The target was a KilA-N domain-containing protein from Betaproteobacteria.

Target sequence: MWARTALVTRTYPATGQALTFRADGWFNMTAAAQAFGRRLDNFWILPTTAEYLGALRESLKISELSTTKRGHHGGTWAHPKLAVFFARWLDVKFSVWCDMVIEELVRGATPSSDAFKGPSALGHSQPGFAAKH

Starting nanobody (VHH) binder, numbered sequentially along the chain: QVQLQESGGGLVQAGGSLRLSCAASGSISNVIAMGWYRQAPGKLRELVAAIPGDGRLKYADSVKGRFTISRDNAKNTVYLQMNSLKAEDTAVYYCNAVLRQGGSVQIYWGQGTQVTVSS

Co-folded model of the target and the binder:
Amino acid sequence: MWARTALVTRTYPATGQALTFRADGWFNMTAAAQAFGRRLDNFWILPTTAEYLGALRESLKISELSTTKRGHHGGTWAHPKLAVFFARWLDVKFSVWCDMVIEELVRGATPSSDAFKGPSALGHSQPGFAAKH
Amino acid sequence: QVQLQESGGGLVQAGGSLRLSCAASGSISNVIAMGWYRQAPGKLRELVAAIPGDGRLKYADSVKGRFTISRDNAKNTVYLQMNSLKAEDTAVYYCNAVLRQGGSVQIYWGQGTQVTVSS
Repeated sequence: MWARTALVTRTYPATGQALTFRADGWFNMTAAAQAFGRRLDNFWILPTTAEYLGALRESLKISELSTTKRGHHGGTWAHPKLAVFFARWLDVKFSVWCDMVIEELVRGATPSSDAFKGPSALGHSQPGFAAKH
Repeated sequence: QVQLQESGGGLVQAGGSLRLSCAASGSISNVIAMGWYRQAPGKLRELVAAIPGDGRLKYADSVKGRFTISRDNAKNTVYLQMNSLKAEDTAVYYCNAVLRQGGSVQIYWGQGTQVTVSS
């Protein structure tokens, strides 16, 4: 059930594009592909995509690495581990940024008793040196 | 659960033709794409041709004009017509299906069929 997770919008510094994540780190692949002028079908048909999905399912013991939603913010959403691999297909620097955002979100969504490094401490401000434009 | 079965491979002389077939069986619904891939010894597997559900065909540059992909939706079967075959087309050809099952994307492969083009 997807409906209870808040959405988070982050701006990719290199292009100024707004990208949407779930607070638990899932990532809207459809919106990202559109933002980069790419067709998502071209990702699914890559041999490396099939290999990566198989390895992820085996390693994580989970069956659902993506899900599709209709309506507002609709499209195909990716599990955090798939999202970074997908982002690299779009652009390698973008994938590094996505990895940092997702790590921040996933860490903030995981309960931790007396977490000294709360969400504000987890947030590396995105280092400008990785997005040189 | 989905199974893919390739057929139609074999030995053929350069300039000849072959038609590959891939029958998909099992719980088939919501096909995102089906296609053909190939792998020659010592090389990475590469896309040959794909037919997404929206019908926008995709071909590798090396096969355009010689190969034609088609699909029979009623039989859940995809075909690859290979004409004007060249020695460099020698490879194991794999069928692939990308399906949406339970809101998730699942990717299936066949076991492959050998195509050998002799000069």

Every structure and binding outcome described here comes from prediction, with no experimental measurement behind it.

## Trial 1: G103H

The mutation G103H, in the binder's CDR3, weakened predicted binding. G103 had formed a backbone-to-backbone hydrogen bond with T68, on a strand of the target. With histidine, the complex could not be modelled reliably, so its contacts were unknown. A bulky ring may have been hard to accommodate where the two main chains met. The starting design remained the parent.

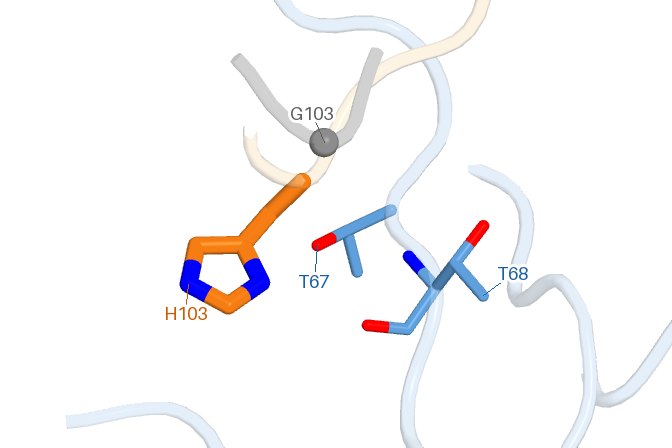
G103H near target T67 and T68, with the old side chain in gray, the new one in orange and target residues in blue. Here and below, any dashes link polar atoms that lie close in one sampled model; some don't hold up in repeat predictions, and the text doesn't count them.

## Trial 2: R100T

R100T, also in CDR3, was expected to enhance affinity greatly. The arginine had lain against target T68 and hydrogen-bonded to it, whereas the threonine only grazed that residue. Elsewhere, binder P52 gained contact with target D41, and binder V105 settled against target S66, forming a backbone-to-backbone hydrogen bond with it. Removing the long, flexible side chain may have let CDR3 sit better along the target strand, outweighing the lost bond. The R100T design became the parent.

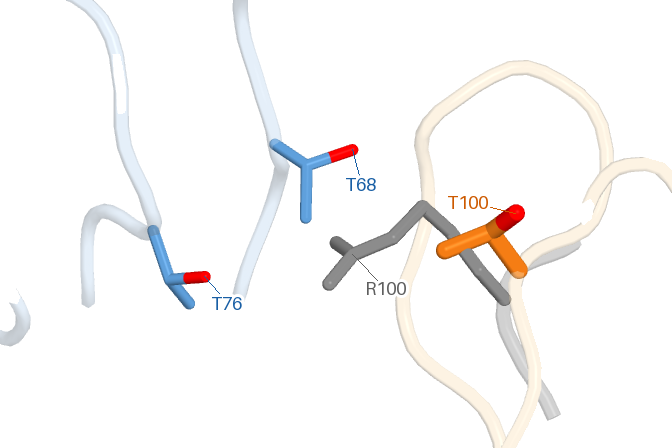
R100T with target T68 and T76.

## Trial 3: I32K

Introducing I32K into CDR1 gave a design expected to be a weaker binder. The isoleucine had made only marginal contact with target D41 and W44. The lysine rested against W44, and the backbones of binder G53 and D54 gained hydrogen bonds to D41. These gains did not explain the decline, although a compact, branched hydrophobic residue may have suited the site better than a flexible, charged one. I32 was retained.

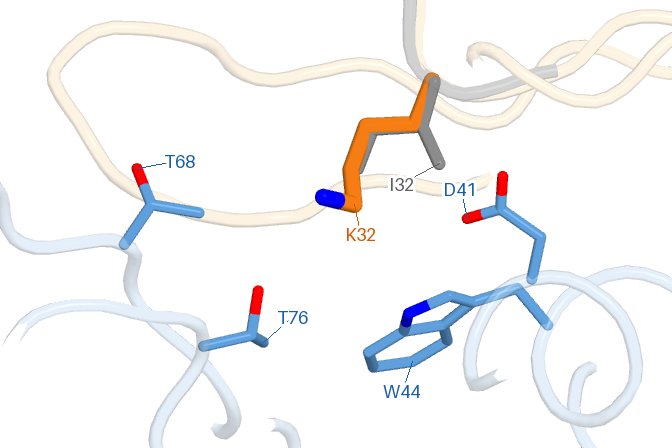
I32K with target D41, W44, T68 and T76.

## Trial 4: V105Y

Predicted binding was much weaker with V105Y in CDR3. In the parent, V105 lay against target W44 and S66, while its backbone hydrogen-bonded to target R57 and to the main chain of S66. It thus linked a target helix to the neighboring strand. The tyrosine variant yielded no dependable model of the complex, suggesting that a large aromatic group was a poor substitute for valine's compact, branched shape. The mutation was discarded.

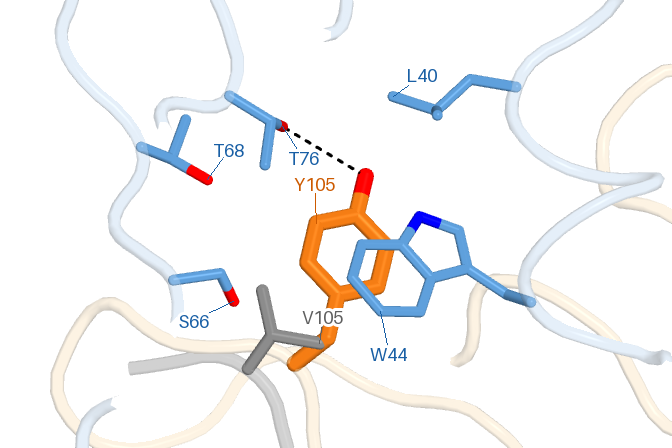
V105Y with target L40, W44, S66, T68 and T76.

## Trial 5: V105I

V105I left predicted binding essentially unchanged. Isoleucine preserved the contacts with target W44 and S66 and the main-chain hydrogen bond with S66. It also reached target T68, but the backbone bond to R57 was lost. Both valine and isoleucine are hydrophobic and branched at the beta carbon, which may explain why either served. The parent kept V105.

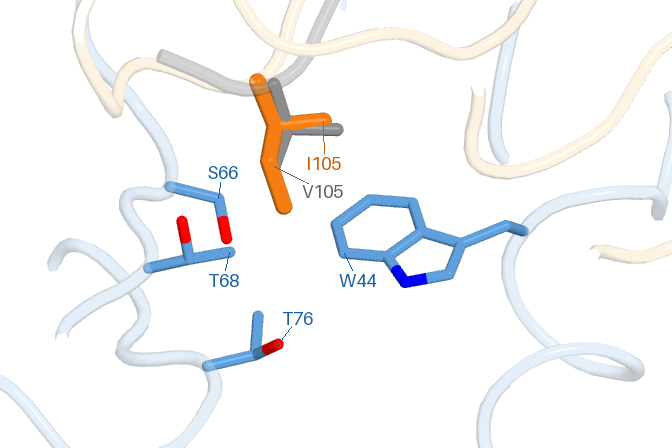
V105I with target W44, S66, T68 and T76.

## Trial 6: V105N

The mutation V105N was expected to reduce affinity sharply. No reliable binding geometry emerged to replace the one in which valine met target W44 and S66. Asparagine is close to valine in size, so excess bulk was an unlikely cause. Its polar amide and lack of beta branching probably made it a poor partner for the tryptophan ring and the adjacent strand. It was not carried forward.

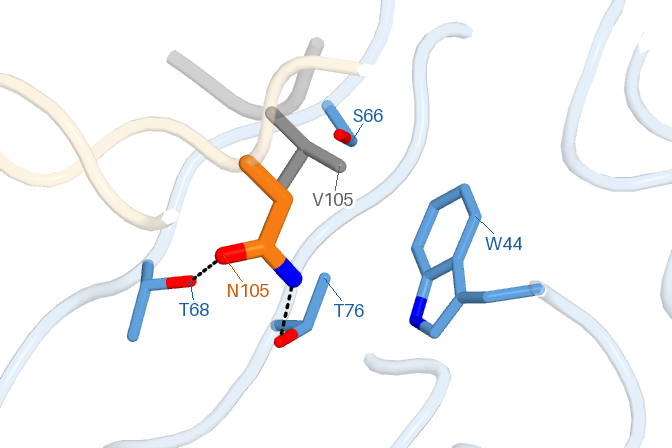
V105N with target W44, S66, T68 and T76.

## Trial 7: V105L

With V105L, the design was expected to be a far weaker binder. Again the complex could not be placed with confidence, leaving the fate of the contacts with target W44, R57 and S66 unknown. Leucine is an isomer of the tolerated isoleucine but branches one carbon farther out, so hydrophobicity alone appeared insufficient. Across the variants at this position, the likeliest requirement was beta branching, which favors the extended backbone used in strand pairing. V105 stayed.

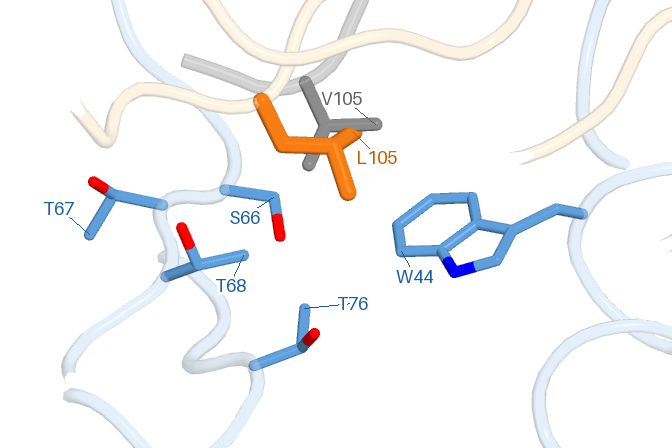
V105L with target W44, S66, T67, T68 and T76.

## Trial 8: R56W

In CDR2, R56W made no appreciable difference to predicted binding. Binder R56 had rested against R39 in a target loop, bringing like charges close together. Tryptophan kept the contact and removed the charge pairing, yet brought no advantage. The repulsion may have been mild, or its relief may have been offset by other costs. The parent was unchanged.

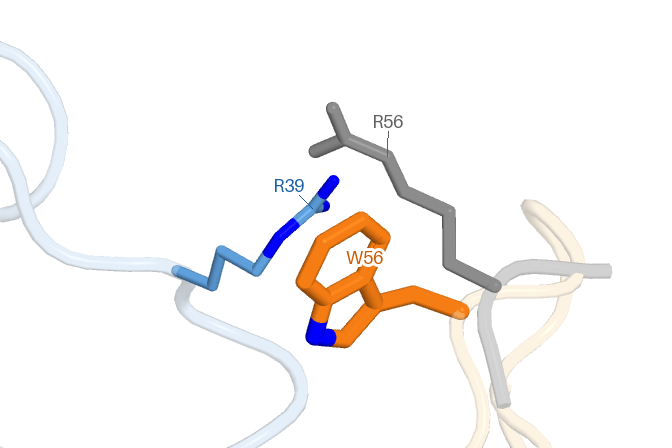
R56W with target R39.

## Trial 9: V98I

Predicted binding was stronger after V98I in CDR3. The valine had contacted target W44, and the longer isoleucine reached both W44 and I45. Binder I32 also closed against W44. In exchange, binder V105 lost its packing and main-chain pairing with target S66, and binder Q106 lost a hydrogen bond to target R57. Fuller coverage of the helix's hydrophobic face apparently outweighed these losses. The new parent carried R100T and V98I.

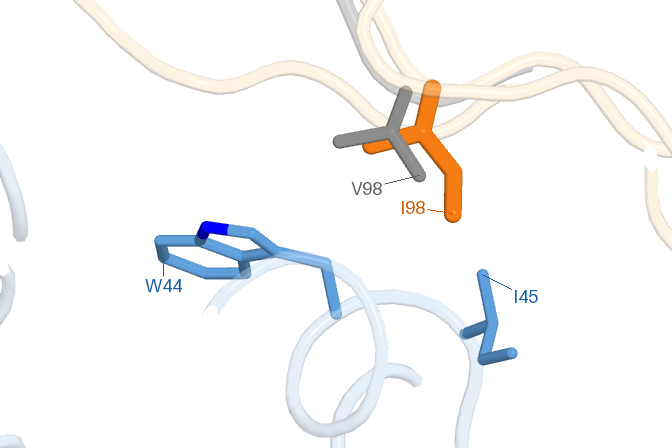
V98I with target W44 and I45.

## Trial 10: G103L

G103L, in CDR3, was expected to reduce affinity. The main-chain bond with target T68 survived, and the leucine backbone formed additional hydrogen bonding to that residue. Binder V105 regained its pairing with target S66 and lay against S66 and T67, but binder I32 lost contact with target W44. As with histidine, a large side chain seemed unwelcome here, even though contacts along the strand increased. G103 was retained.

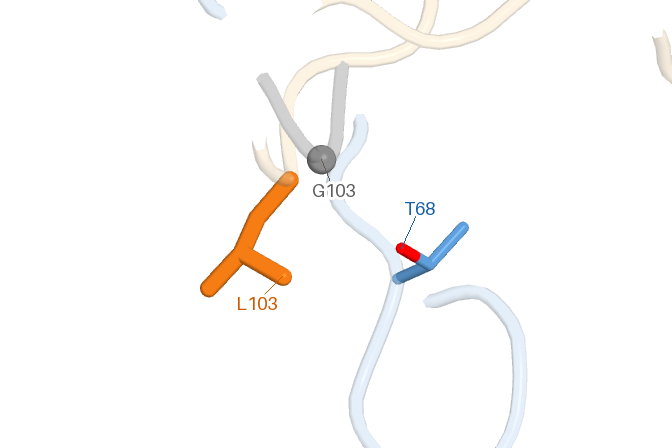
G103L with target T68.

## Trial 11: G103F

The G103F variant was expected to be a weaker binder than the parent. Phenylalanine maintained the backbone bond with target T68, while binder S104 and V105 gained contacts with target E64 and S66, respectively. No lost contact accounted for the result. The ring found no partner of its own, and the outcome fitted the inference that bulk at this position carried a cost. The mutation was dropped.

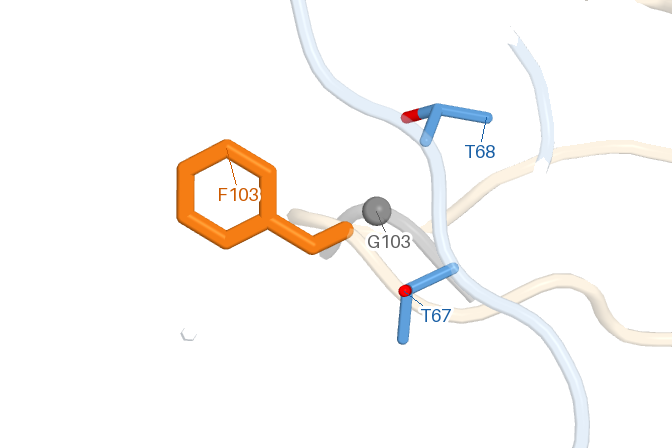
G103F with target T67 and T68.

## Trial 12: I107V

Shortening a CDR3 side chain through I107V weakened predicted binding. I107 had nestled against A50 and L53 on a target helix, whereas valine scarcely reached either. Binder V105 recovered its contact and backbone bond with target S66, but this did not compensate. The hydrophobic patch probably needed the full reach of isoleucine, which was kept.

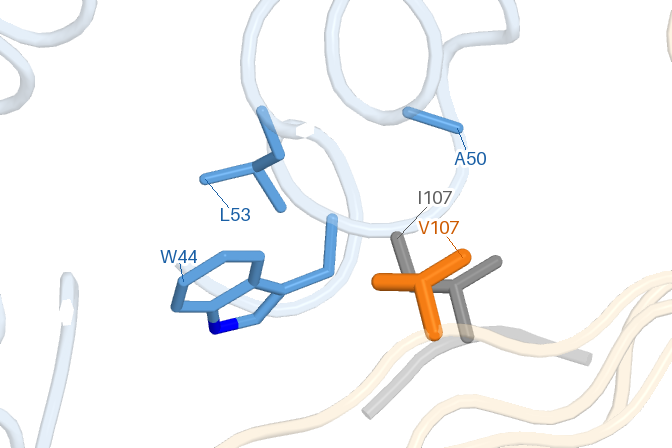
I107V with target W44, A50 and L53.

## Trial 13: I107P

A large reduction in affinity was expected for I107P. Proline still touched target L53 but no longer met A50, and binder I98 lost contact with target I45. The binder's V105 and Q106 regained their interactions with target S66 and R57, respectively. Proline is short and restricts the backbone, so it may have both left the patch poorly covered and shifted CDR3 away from I45. The parent was retained.

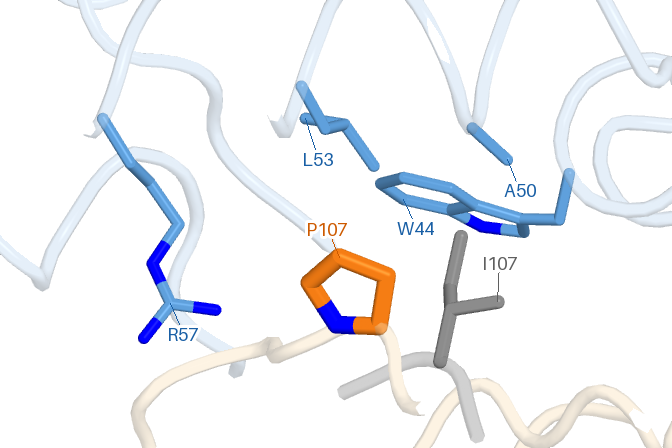
I107P with target W44, A50, L53 and R57.

## Trial 14: K58F

K58F, in CDR2, made predicted binding much weaker. Both lysine and phenylalanine lay against target I45, and no other contact changed, so the contacts offered no explanation. One possibility was that lysine's flexible chain could cover I45 while leaving its charged tip in solvent, an arrangement unavailable to a rigid ring. K58 stayed in place.

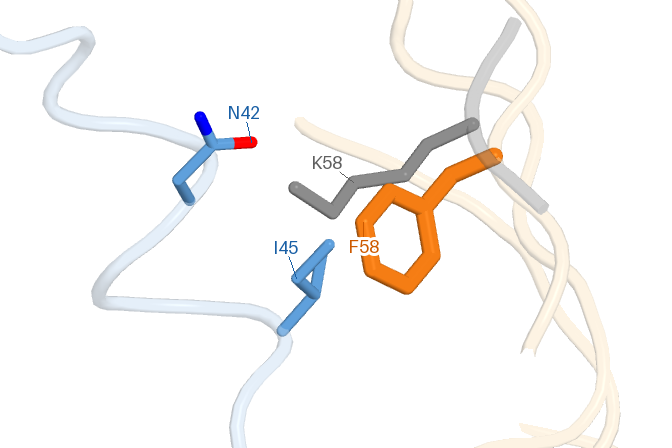
K58F with target N42 and I45.

## Trial 15: I32L

The CDR1 mutation I32L was expected to reduce affinity substantially. In this parent, I32 sat against target D41 and W44, but leucine made no persistent contact with the target. Binder V105 again recovered its interactions with target S66, without rescuing the design. Since neither leucine nor lysine had matched isoleucine, its beta-branched shape probably mattered at this site. I32 was kept.

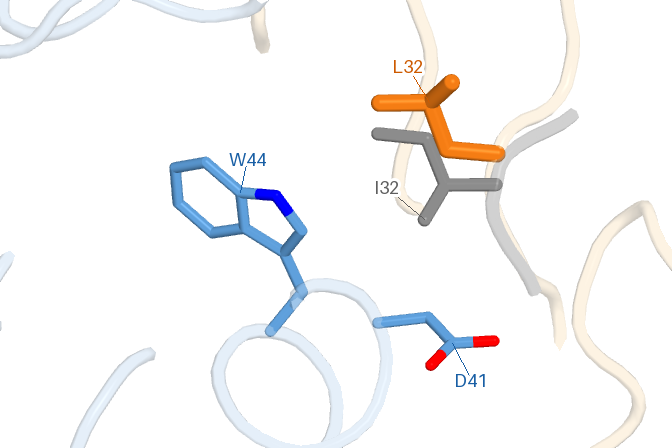
I32L with target D41 and W44.

## Trial 16: G103A

Predicted binding was about the same with G103A in CDR3. Alanine kept the main-chain bond with target T68 and added backbone hydrogen bonding to it. Binder S104 gained contact with target E64 and binder V105 paired with target S66, while binder I32 lost contact with target W44. These shifts resembled those seen with leucine, so the differing outcomes suggested that side-chain size mattered: a methyl group was tolerated and larger groups were not. The parent kept glycine.

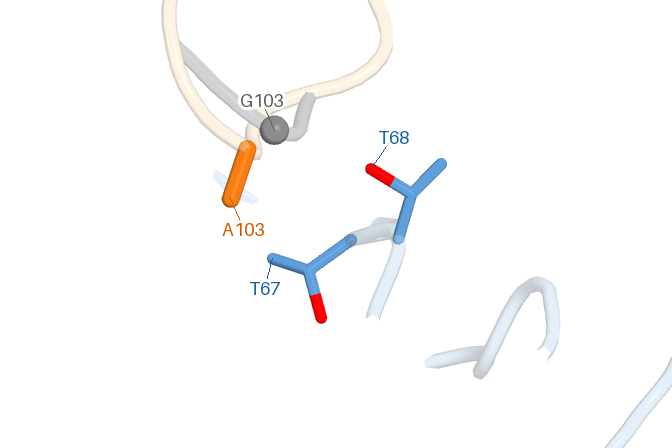
G103A with target T67 and T68.

## Trial 17: P52F

P52F, in CDR2, was expected to enhance affinity. Proline had contacted target D41, and phenylalanine kept that contact while extending to target I45. Binder R56 also formed a salt bridge with D41. The gain probably reflected better burial of I45, the new charge pairing, or both. This design, carrying R100T, V98I and P52F, became the parent.

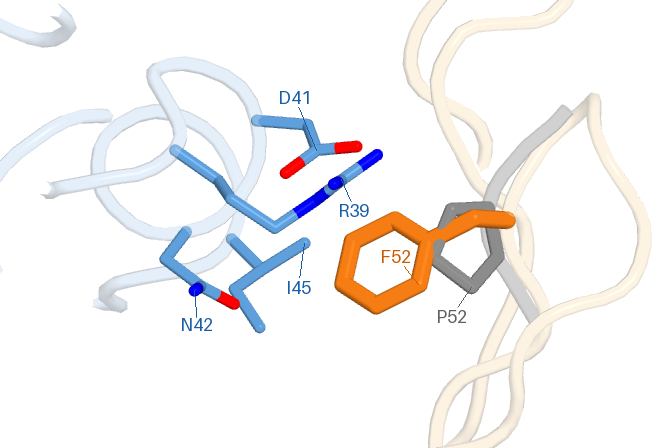
P52F with target R39, D41, N42 and I45.

## Trial 18: S104V

The CDR3 mutation S104V had little effect on predicted binding. Serine had hydrogen-bonded to E64 in a target loop, and valine replaced that bond with a nonpolar contact to the same residue. The position therefore appeared to accept either kind of interaction from a small side chain. S104 was retained.

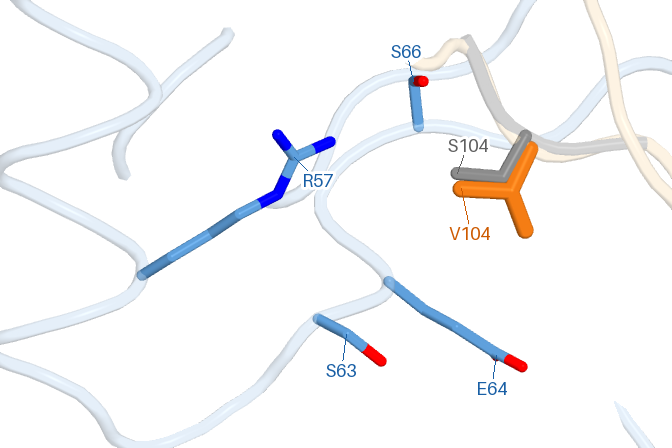
S104V with target R57, S63, E64 and S66.

## Final design and target preferences

The best design combined P52F, V98I and R100T. Its interface was modelled with confidence, and it was expected to be a much stronger binder than the starting nanobody.

Final sequence: QVQLQESGGGLVQAGGSLRLSCAASGSISNVIAMGWYRQAPGKLRELVAAIFGDGRLKYADSVKGRFTISRDNAKNTVYLQMNSLKAEDTAVYYCNAILTQGGSVQIYWGQGTQVTVSS

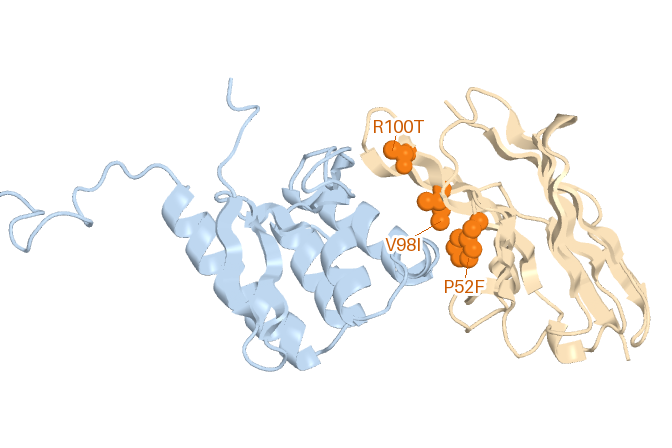
The final complex, with the target in pale blue, the binder in pale orange and the side chains that differ from the start as orange spheres.

The predictions favored close hydrophobic coverage of target W44 and I45. Binder I32, I98 and V105 lay against W44, while Y37, F52, K58 and I98 surrounded I45. Isoleucine was preferred at 32 and 98, phenylalanine at 52, and a beta-branched valine or isoleucine at 105. Position 107, facing target A50 and L53, also needed isoleucine's reach. The framework contributed without being varied: binder Y37 touched target P47 and hydrogen-bonded to the I45 backbone, and binder W109 met target A50.

Along the target strand at S66 to T68, the predictions favored backbone hydrogen bonds from CDR3, with glycine or alanine at binder position 103 and threonine rather than arginine at 100. Binder D54 and R56 formed salt bridges with target R39 and D41, respectively. Positions 56 and 104 tolerated the substitutions tried, although 56 was varied only before its salt bridge appeared.

The changes to avoid, according to the predictions, were bulky residues at 103; leucine, asparagine or tyrosine at 105; leucine or lysine at 32; valine or proline at 107; and phenylalanine in place of K58. Extra contacts along the strand did not by themselves improve predicted binding, and they did not make up for a poorer fit against the target's hydrophobic helical surface.